# Antibody Fv designs against a Rhodobium lectin domain protein

The target was the calcium-mediated lectin domain-containing protein from Rhodobium.

Target sequence: MASKTILLQSIPKNWYMAWNINTQAAFNICVTLKDDSKTYVDNQCNASQSFMPPLSTGYQQVVGSNMQLQITIASSDTIKTVLQPYSVPSDTGAIIGQGYNLLLEDSNDDDYNDLYASIIAWKASG

Starting Fv, numbered sequentially along each chain: VH: EVQLVESGGGLVQPGGSLRLSCEASEIDEDEDLMNWVRQAPGKGLEWVSIIYYEGTTFYADSVKGRFTISRDNSKNTMYLQMNSLRAEDTAVYYCARLPVASSETFWGQGTLVTVSS VL: QSVLTQPPSVSAAPGQKVTISCSGSSSNIEYYNVSWYQQLPGTAPKLLIYDDSKRPSGIPDRFSGSKSGTSATLGITGLQTGDEADYYCGTWDMSIMGTVFGGGTKLTVL

Computed backbone of the complex, before any changes:
């Protein structure tokens, strides 16, 4: 069993967060997305070699601080991830979006396609 | 309680290199954020770099390209490789865990780096 | 220059109250939790307040923290000579993807 906690420190409290989490693996991948006040994805699992449908997608206001994504793969000994944080500036330079892209691999082929997570937050609801 | 002990400070000429170490008494791999924070003599605190347990790193602009943070989790140890040192890098260097929403904040005792001719 | 702005010094007599301000922006204090640190002369910083207003075990309730908008405040009541120290605020900043600190405030008890 391997688990990894990905800290999403830059997701701002009170902003509106959209997420899309897809998996593409025969083994079972379980995901929790939470901050210190609320759980947005509660240990949802998928074991499909089909990229679609996503393991989870959603849209909610961020209630707490210290956003984190927890990933558990019972059949694996290690989890490899690449995390890319990003900001979206307006044309005046003010930050209007904060986000993360995450790719995950648990095997030696290093194509990092077993899980994709895209998370973005912005100041106001749509 | 986590105890953090820095070592590796000393006197070095401009353009030189030093490697700092920080030994931790324990690691919590799920929430272990380790930082270097420095304090020039008579000045305030300046964040330098952070490393996550899985190896993701971020740096202050003032040290990007010159400093490299790394860790060896089997030894509960974090490192700061400092290259191309400048006089303005003179400071006490602290290793620290700085989780803003948790009371589990810990600082080491600091190690002095002096960059001088 | 520090990203967060604090007064360079404050002073008050023993037994009195003092506040220390920390001014930030929408890239830091507005959206991220604030911590406060006490640094006694010749020592490492020590956590005084976390999560805007919470006290770690062992910190007396005469220390308090609050936050409004882009500003945070440390309050100290019942001042003692042992409270003479430098005080720093700190929080996350979304622009640099790291921690920022205030410039520090020297508290003198006289």
């Amino acid at each position: 069993m391997a688990s990894k906690t990905i800290l999403l420190q830059s997701i701002p409290k009170n902003w509106y967060m959209a997420w899309n989490i897809n998996t593409q693996a025969a083994f079972n991948i379980c995901v929790t997305l939470k901050d210190d006040s609320k759980t947005y994805v509660d240990n949802q699992c998928n074991a499909s070699q089909s990229f679609m449908p996503p393991l989870s997608t959603g849209y909610q206001q961020v209630v707490g601080s210290n956003m984190q994504l927890q990933i558990t793969i019972a059949s694996s000994d290690t989890i490899k991830t690449v995390l890319q944080p990003y900001s979206v500036p307006s044309d005046t330079g003010a930050i209007i979006g904060q986000g993360y892209n995450l790719l995950l691999e648990d095997s030696n082929d290093d194509d990092y396609n077993d899980l994709y997570a895209s998370i973005i937050a912005w100041k106001a609801s749509g | 309680e986590v105890q953090l002990v820095e070592s590796g400070g000393g006197l070095v000429q401009p353009g030189g290199s030093l490697r700092l170490s920080c030994e931790a008494s324990e690691i919590d791999e799920d929430e272990d954020l380790m930082n270097w924070v420095r304090q020039a003599p008579g000045k305030g605190l300046e964040w330098v770099s952070i490393i996550y347990y899985e190896g993701t790193t971020f740096y202050a602009d003032s040290v990007k390209g010159r400093f490299t943070i790394s860790r060896d989790n089997s030894k509960n140890t974090m490192y700061l490789q400092m290259n191309s040192l400048r006089a303005e890098d003179t400071a006490v260097y602290y290793c620290a865990r700085l989780p803003v929403a948790s009371s589990e904040t810990f600082w080491g005792q600091g190690t002095l780096v002096t960059v001088s001719s | 220059q520090s990203v967060l702005t604090q007064p360079p010094s404050v002073s008050a007599a023993p037994g009195q109250k003092v506040t220390i301000s920390c001014s930030g922006s929408s890239s830091n204090i507005e959206y991220y939790n604030v911590s406060w640190y006490q640094q006694l002369p010749g020592t490492a910083p020590k956590l005084l307040i976390y999560d805007d207003s919470k006290r770690p075990s062992g910190i007396p309730d005469r220390f308090s923290g609050s936050k409004s908008g882009t500003s945070a405040t440390l309050g100290i009541t019942g001042l003692q000579t042992g409270d003479e120290a430098d005080y720093y605020c700190g929080t996350w900043d979304m622009s640099i993807m790291g921690t920022v600190f205030g410039g520090g405030t020297k508290l003198t008890v006289l």

All structures and binding outcomes here were predicted by computation, not measured.

## Trial 1: VH L98→I, VL Y31→F and VL W92→H

VL Y31 lay against target P12 and W15, VL W92 touched target Q9 and hydrogen-bonded to S10, and VH L98 had no stable contact. With these changes, predicted binding stayed put, so the starting design was kept.

VL F31 retained the packing and a backbone bond to target K13 while reaching K123. VL H92 bonded to both target Q9 and S10, and VH I98 grazed Q9. The new rings probably did much the same job as the old.

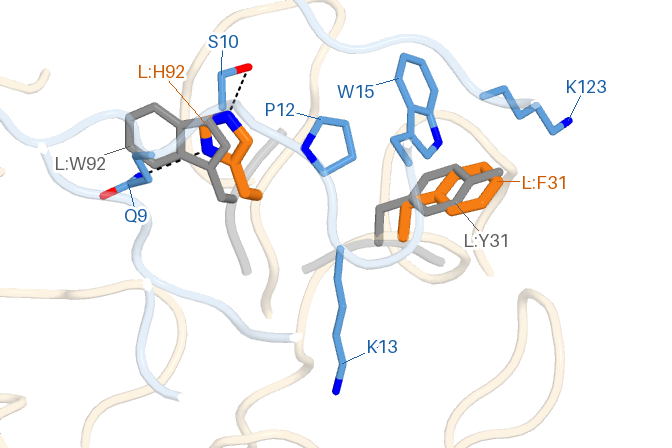
VL Y31→F and VL W92→H beside target Q9, S10, P12 and W15, with old side chains gray, new ones orange and target residues blue. Throughout, dashed lines are the polar contacts of just the one model drawn; the description keeps to bonds found in a majority of the models.

## Trial 2: VH D30→Y, VH Y52→A and VL Y32→R

VH D30 touched target T5, and VH Y52 grazed L7 and Q9. VL Y32 rested on target S10 and P12, bonding to the S10 backbone. The changes likely made the Fv a far looser binder than the best design so far.

The complex could not be modelled confidently, leaving no contacts to explain the loss.

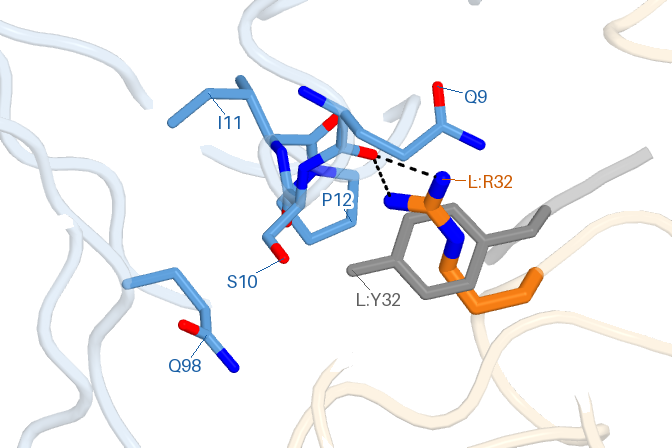
VL Y32→R beside target S10, P12 and Q98.

## Trial 3: VH D30→Y, VH E31→I and VL N33→Q

VH D30 touched target T5, VH E31 had no stable partner, and VL N33 hydrogen-bonded to target S65. Built from the best design so far, this variant was the weaker predicted binder.

VL Q33 kept the bond, but neither new VH residue engaged the target. VL Y31 also lost its contact with target P12 and its backbone bond to K13, suggesting that the longer glutamine may have disturbed their shared loop.

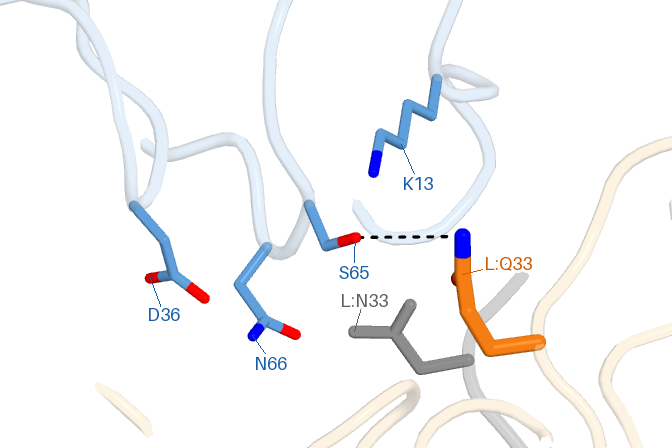
VL N33→Q beside target K13, D36 and S65.

## Trial 4: VL Y32→I and VL M97→L

VL Y32 covered target S10 and P12, while VL M97 lay against S10, P85 and Y86. The pair of changes was predicted to be strongly detrimental to binding.

VL I32 kept the packing but had no hydroxyl for the target S10 backbone, and VL L97 made only glancing contact. Neighboring hydrogen bonds to target K13 and S10 also disappeared. Hydrophobic contact alone seemed insufficient here.

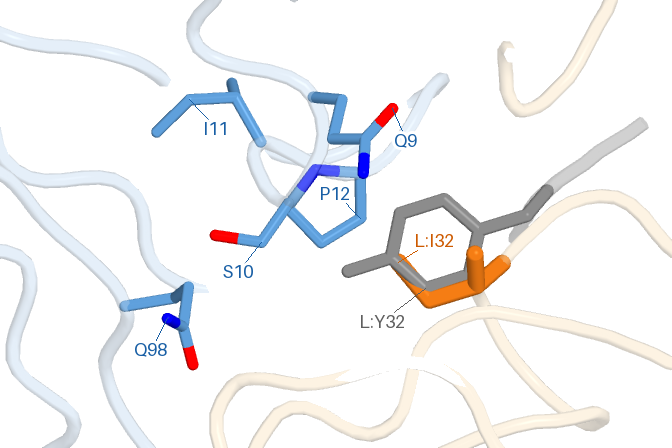
VL Y32→I beside target S10, P12 and Q98.

## Trial 5: VH L33→I, VL Y32→V and VL M94→A

VH L33 touched target L7, VL Y32 covered S10 and P12, and VL M94 sat among target W15, I95 and Q98. Predicted binding went down sharply.

No reliable placement of the Fv emerged. Shortening two large VL side chains plausibly removed too much packing, though no contacts could confirm that.

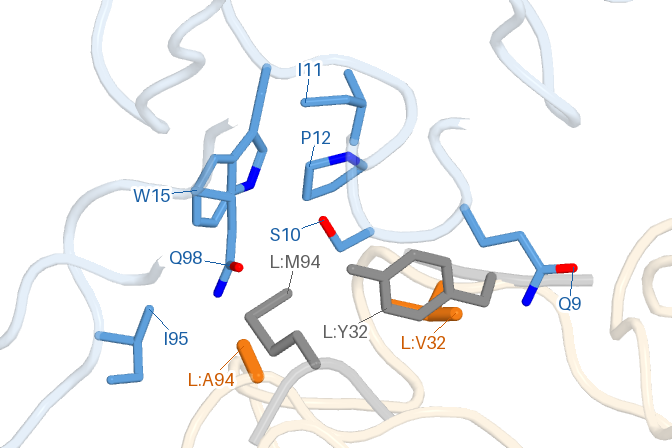
VL M94→A and VL Y32→V beside target S10, P12, W15 and I95.

## Trial 6: VL Y31→P and VL N33→D

In CDR-L1, VL Y31 contacted target P12, W15 and the K13 backbone, and VL N33 bonded to target S65. These changes likely made the Fv a tighter binder, and both were carried forward.

VL P31 touched only target P12. VL D33 kept the S65 bond and added a salt bridge to target K13, while VL E30 paired with target K123. Better charge pairing may have outweighed the lost aromatic contact.

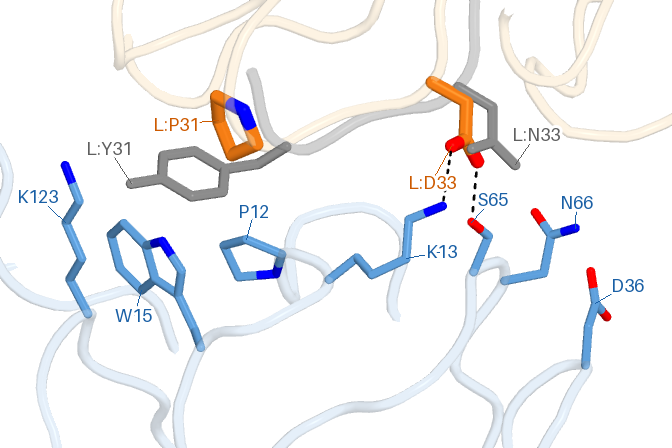
VL Y31→P and VL N33→D beside target P12, K13, S65 and K123.

## Trial 7: VH T105→Q, VL D33→T and VL M94→N

VL D33 engaged target K13 and S65, VL M94 nestled against target W15, I95 and Q98, and VH T105 had no stable contact. The variant was a much weaker predicted binder than the best design so far.

VL T33 lost the salt bridge and only brushed target S65, VL N94 no longer reached target W15, and VH Q105 stayed unengaged. Losing both the charge and the long nonpolar side chain probably contributed.

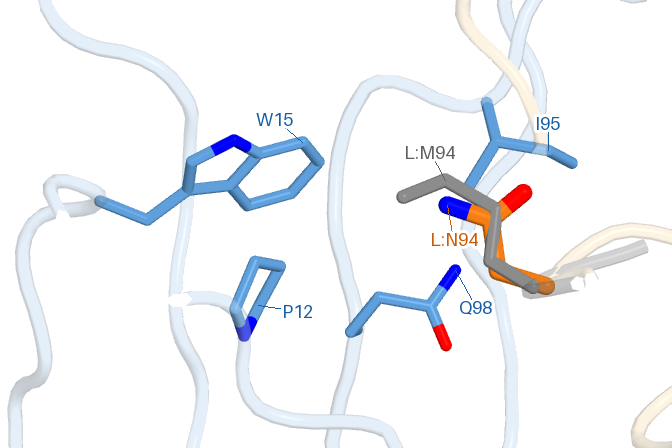
VL M94→N beside target P12, W15, I95 and Q98.

## Trial 8: VH L98→I, VL W92→H and VL D93→E

In CDR-L3, VL W92 lay on target Q9 and S10 and bonded to S10. VH L98 and VL D93 had no lasting contacts. The changes were predicted to benefit binding and were carried forward.

VL H92 bonded to both target residues, and VL M94 reached target P12, although the K13 salt bridge was lost. VH I98 and VL E93 remained unengaged. A smaller, polar ring may have suited this polar patch. However, the same histidine and isoleucine belonged to the neutral set in trial 1, so the gain may have depended on VL E93 or the altered CDR-L1.

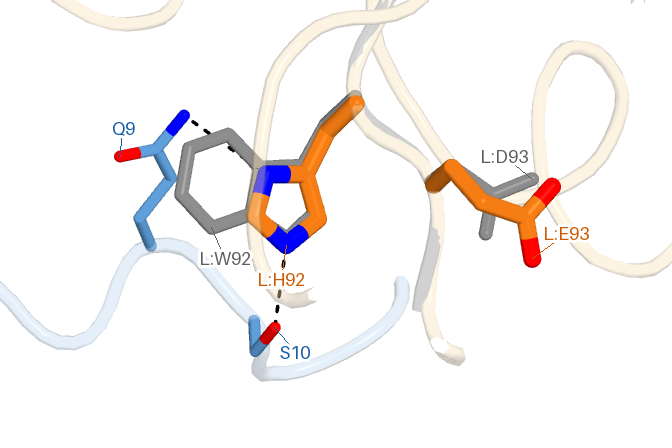
VL W92→H and VL D93→E beside target Q9 and S10.

## Trial 9: VH L33→N, VL H92→S and VL S95→F

VH L33 touched target L7, VL H92 held target Q9 and S10, and VL S95 grazed target I95. With these changes, predicted binding went down.

VH N33 bonded to target Q9 and VL F95 lay on target G93 and I95, but VL S92 lost touch with the target. Backbone bonds to target K13 and Q98 also vanished. Serine was probably too short to replace the ring.

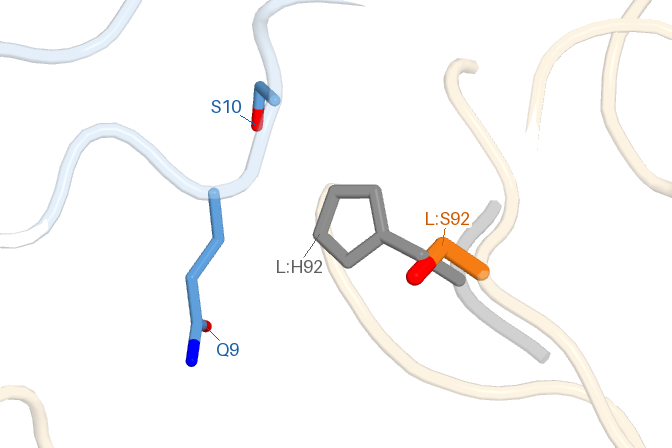
VL H92→S beside target Q9 and S10.

## Trial 10: VH T56→A, VL P31→F and VL S53→K

VH T56 brushed target L83 and P85, VL P31 met target P12 and the K13 backbone, and VL S53 had no stable partner. The changes likely gave a tighter binder than the best design so far, and all were kept.

VL F31 retained the proline's contacts and spread onto target N14, W15 and K123. VH A56 settled against target P85, while VL K53 stayed unengaged. VH Y52 gained a bond to target Y100, and VH E31 one to the T5 backbone, although bonds to target Q9 and Q98 were lost. Broader aromatic coverage and a closer CDR-H2 fit could both have helped.

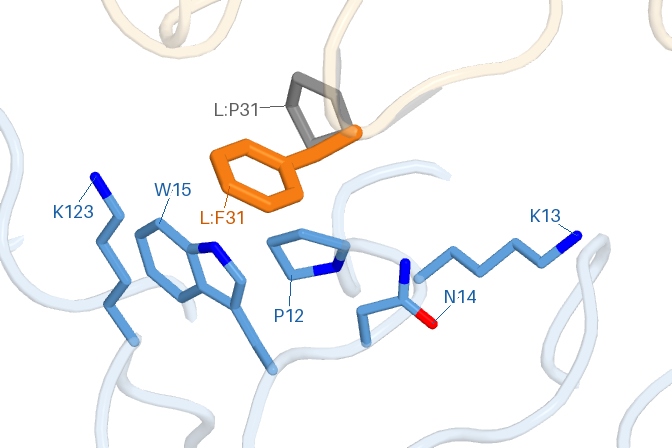
VL P31→F beside target P12, N14, W15 and K123.

## Trial 11: VL Y32→T and VL M97→L

VL Y32 covered target S10 and P12 and bonded to Q98 and the S10 backbone. VL M97 touched target S10, P85 and Y86. Applied together, the changes were predicted to be highly detrimental to binding.

VL T32 made no lasting contact, VL L97 missed target S10, and the Fv shifted, losing VH bonds to target T5 and Y100. As in trial 4, the hold around target S10 appeared to support other contacts.

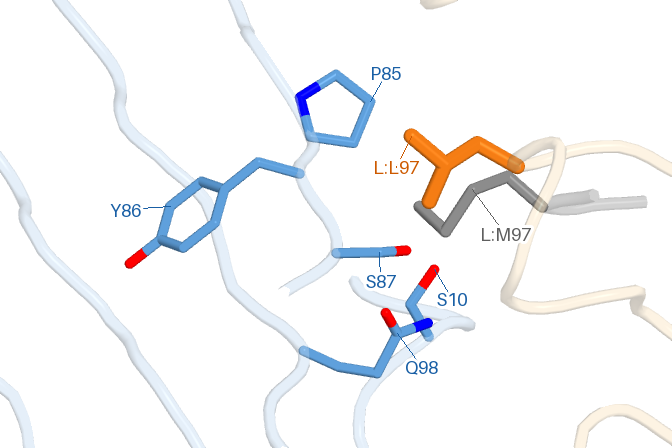
VL M97→L beside target S10, P85 and Y86.

## Trial 12: VH E31→K, VL F31→I and VL Y32→G

VH E31 bonded to the target T5 backbone, while VL F31 and Y32 covered target S10, P12 and W15. The resulting variant was predicted to bind far more weakly than the best design so far.

VH K31 only grazed target L7, VL I31 kept just target W15, and VL G32 had no stable contact. The Fv moved, probably because removing the adjacent rings left little to grip this target loop.

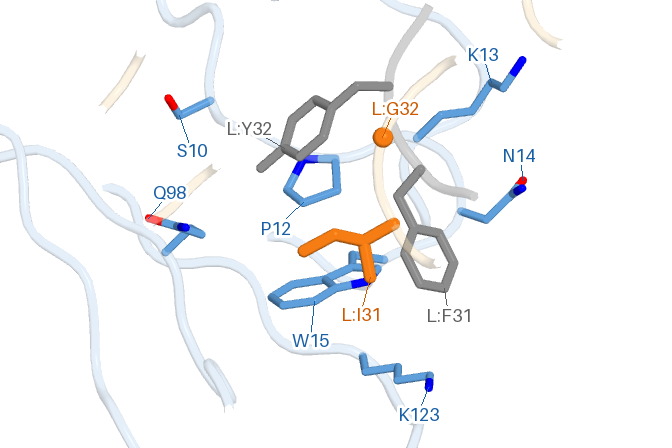
VL F31→I and VL Y32→G beside target S10, P12, W15 and Q98.

## Trial 13: VH Y53→I, VH S103→P and VL D33→P

VH Y53 brushed target K4, while VH S103 and VL D33 bonded to target N66 and S65, respectively. Predicted binding went down.

VH I53 reached target L7, but both hydrogen bonds disappeared, and VH E31 left target T5. Proline has no polar side chain to offer the target's S65–N66 loop, which may explain part of the decline.

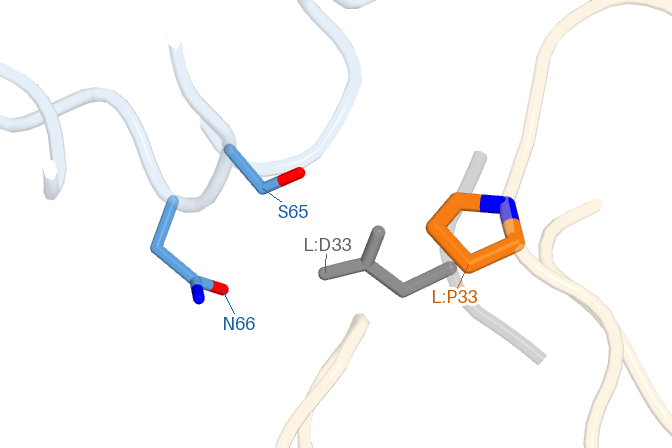
VL D33→P beside target S65 and N66.

## Trial 14: VH Y52→V, VL F31→Q and VL M94→S

VH Y52 lay against target L83, P85 and Y100, while the contacts of VL F31 and M94 overlapped at target P12 and W15. The changes likely made the Fv a much looser binder.

VH V52 disengaged and the Fv shifted. VL Q31 still touched target W15, and both it and VL S94 bonded to target Q98. These polar contacts apparently could not replace the broad nonpolar packing.

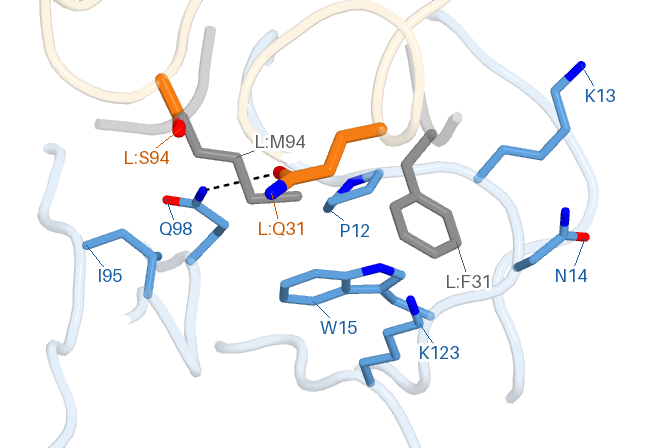
VL F31→Q and VL M94→S beside target P12, W15, I95 and Q98.

## Trial 15: VH E54→D, VH F58→L and VL S95→R

VH E54 rested on target I6 and L83, VH F58 lay on P85, and VL S95 grazed target I95. Built from the best design so far, the variant was the weaker predicted binder.

VH D54 bonded to target T81, and VL R95 to the target G93 backbone, but VH L58 scarcely reached P85 and the Fv moved. The shorter CDR-H2 side chains probably covered the target's strands less well.

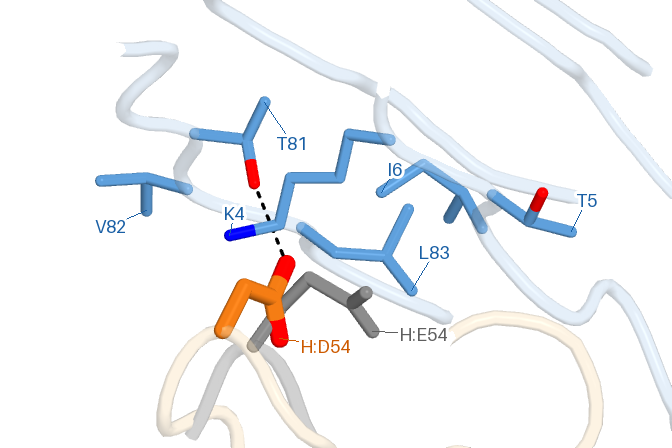
VH E54→D beside target I6, T81 and L83.

## Trial 16: VH Y52→W and VL D33→L

VH Y52 touched target L83 and P85 and bonded to Y100, while VL D33 bonded to target S65. The changes were predicted to harm binding severely.

VH W52 touched target P85 and Y100 without the hydrogen bond, and VL L33 disengaged. VH contacts with target T5 and L7 were also lost. A new salt bridge from VH E54 to target K4 apparently could not compensate.

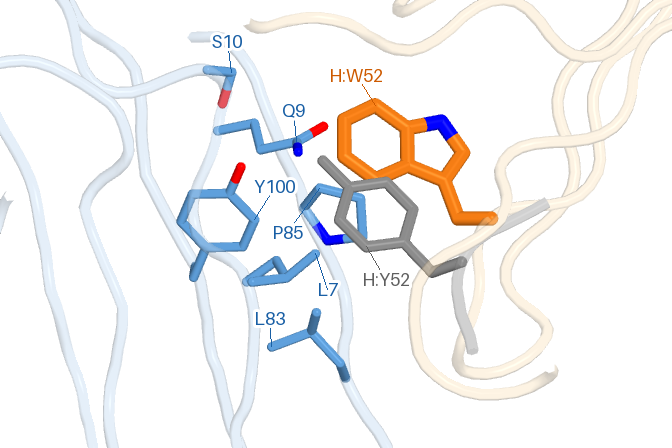
VH Y52→W beside target L83, P85 and Y100.

## Trial 17: VH L33→F, VH Y53→S and VH E54→D

VH L33 touched target L7 and Q9, VH Y53 grazed K4, and VH E54 rested on I6 and L83. Predicted binding fell.

VH F33 kept the leucine's partners, VH S53 had none, and VH D54 retained only target L83. VH Y52 lost its packing against target L83 and P85 and its bond to Y100, suggesting an indirect cost of altering its neighbors.

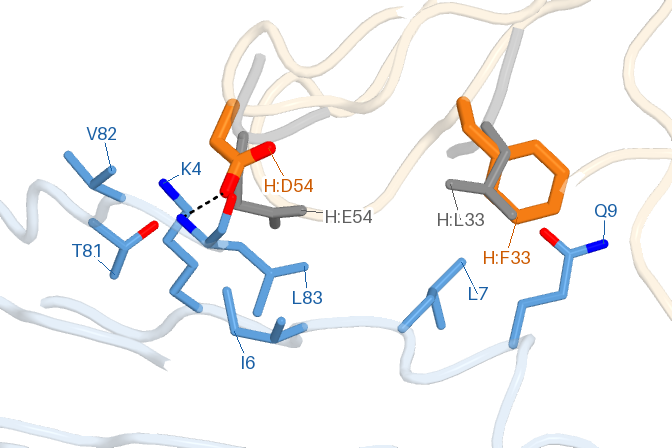
VH E54→D and VH L33→F beside target I6, L7, Q9 and L83.

## The final design and what the predictions favored

The best design came from trial 10 and was predicted to bind far better than the start, with a confidently modelled interface. It carried VH T56→A and L98→I, plus VL Y31→F, N33→D, S53→K, W92→H and D93→E.

Final Fv: VH: EVQLVESGGGLVQPGGSLRLSCEASEIDEDEDLMNWVRQAPGKGLEWVSIIYYEGATFYADSVKGRFTISRDNSKNTMYLQMNSLRAEDTAVYYCARIPVASSETFWGQGTLVTVSS VL: QSVLTQPPSVSAAPGQKVTISCSGSSSNIEFYDVSWYQQLPGTAPKLLIYDDKKRPSGIPDRFSGSKSGTSATLGITGLQTGDEADYYCGTHEMSIMGTVFGGGTKLTVL

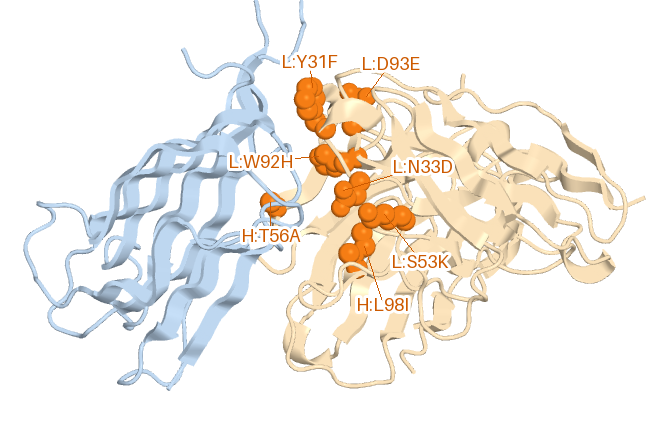
The final complex, with the target pale blue, the binder pale orange and side chains that differ from the start as orange spheres.

Because changes came in groups, preferences at single positions remained inferences. Around target Q9–W15, the predictions favored phenylalanine at VL 31, tyrosine at VL 32 and a hydrogen-bonding ring such as histidine at VL 92. They also favored long, flexible methionines at VL 94, against target W15 and I95, and at VL 97, spanning target S10, P85 and Y86.

On the target's strands, they favored VH Y52 for packing and its bond to target Y100, a small VH A56 and an aromatic VH F58 beside target P85, and VH E31, L33 and E54 along target T5–L7. The target's S65–N66 loop appeared to suit short polar partners, VL D33 and VH S103.

The predictions argued most strongly against replacing VL Y32, VL M94 or VH Y52, since every variant that did so fared far worse. They also disfavored glutamine, threonine, proline or leucine at VL 33, and trading broad packing for isolated hydrogen bonds.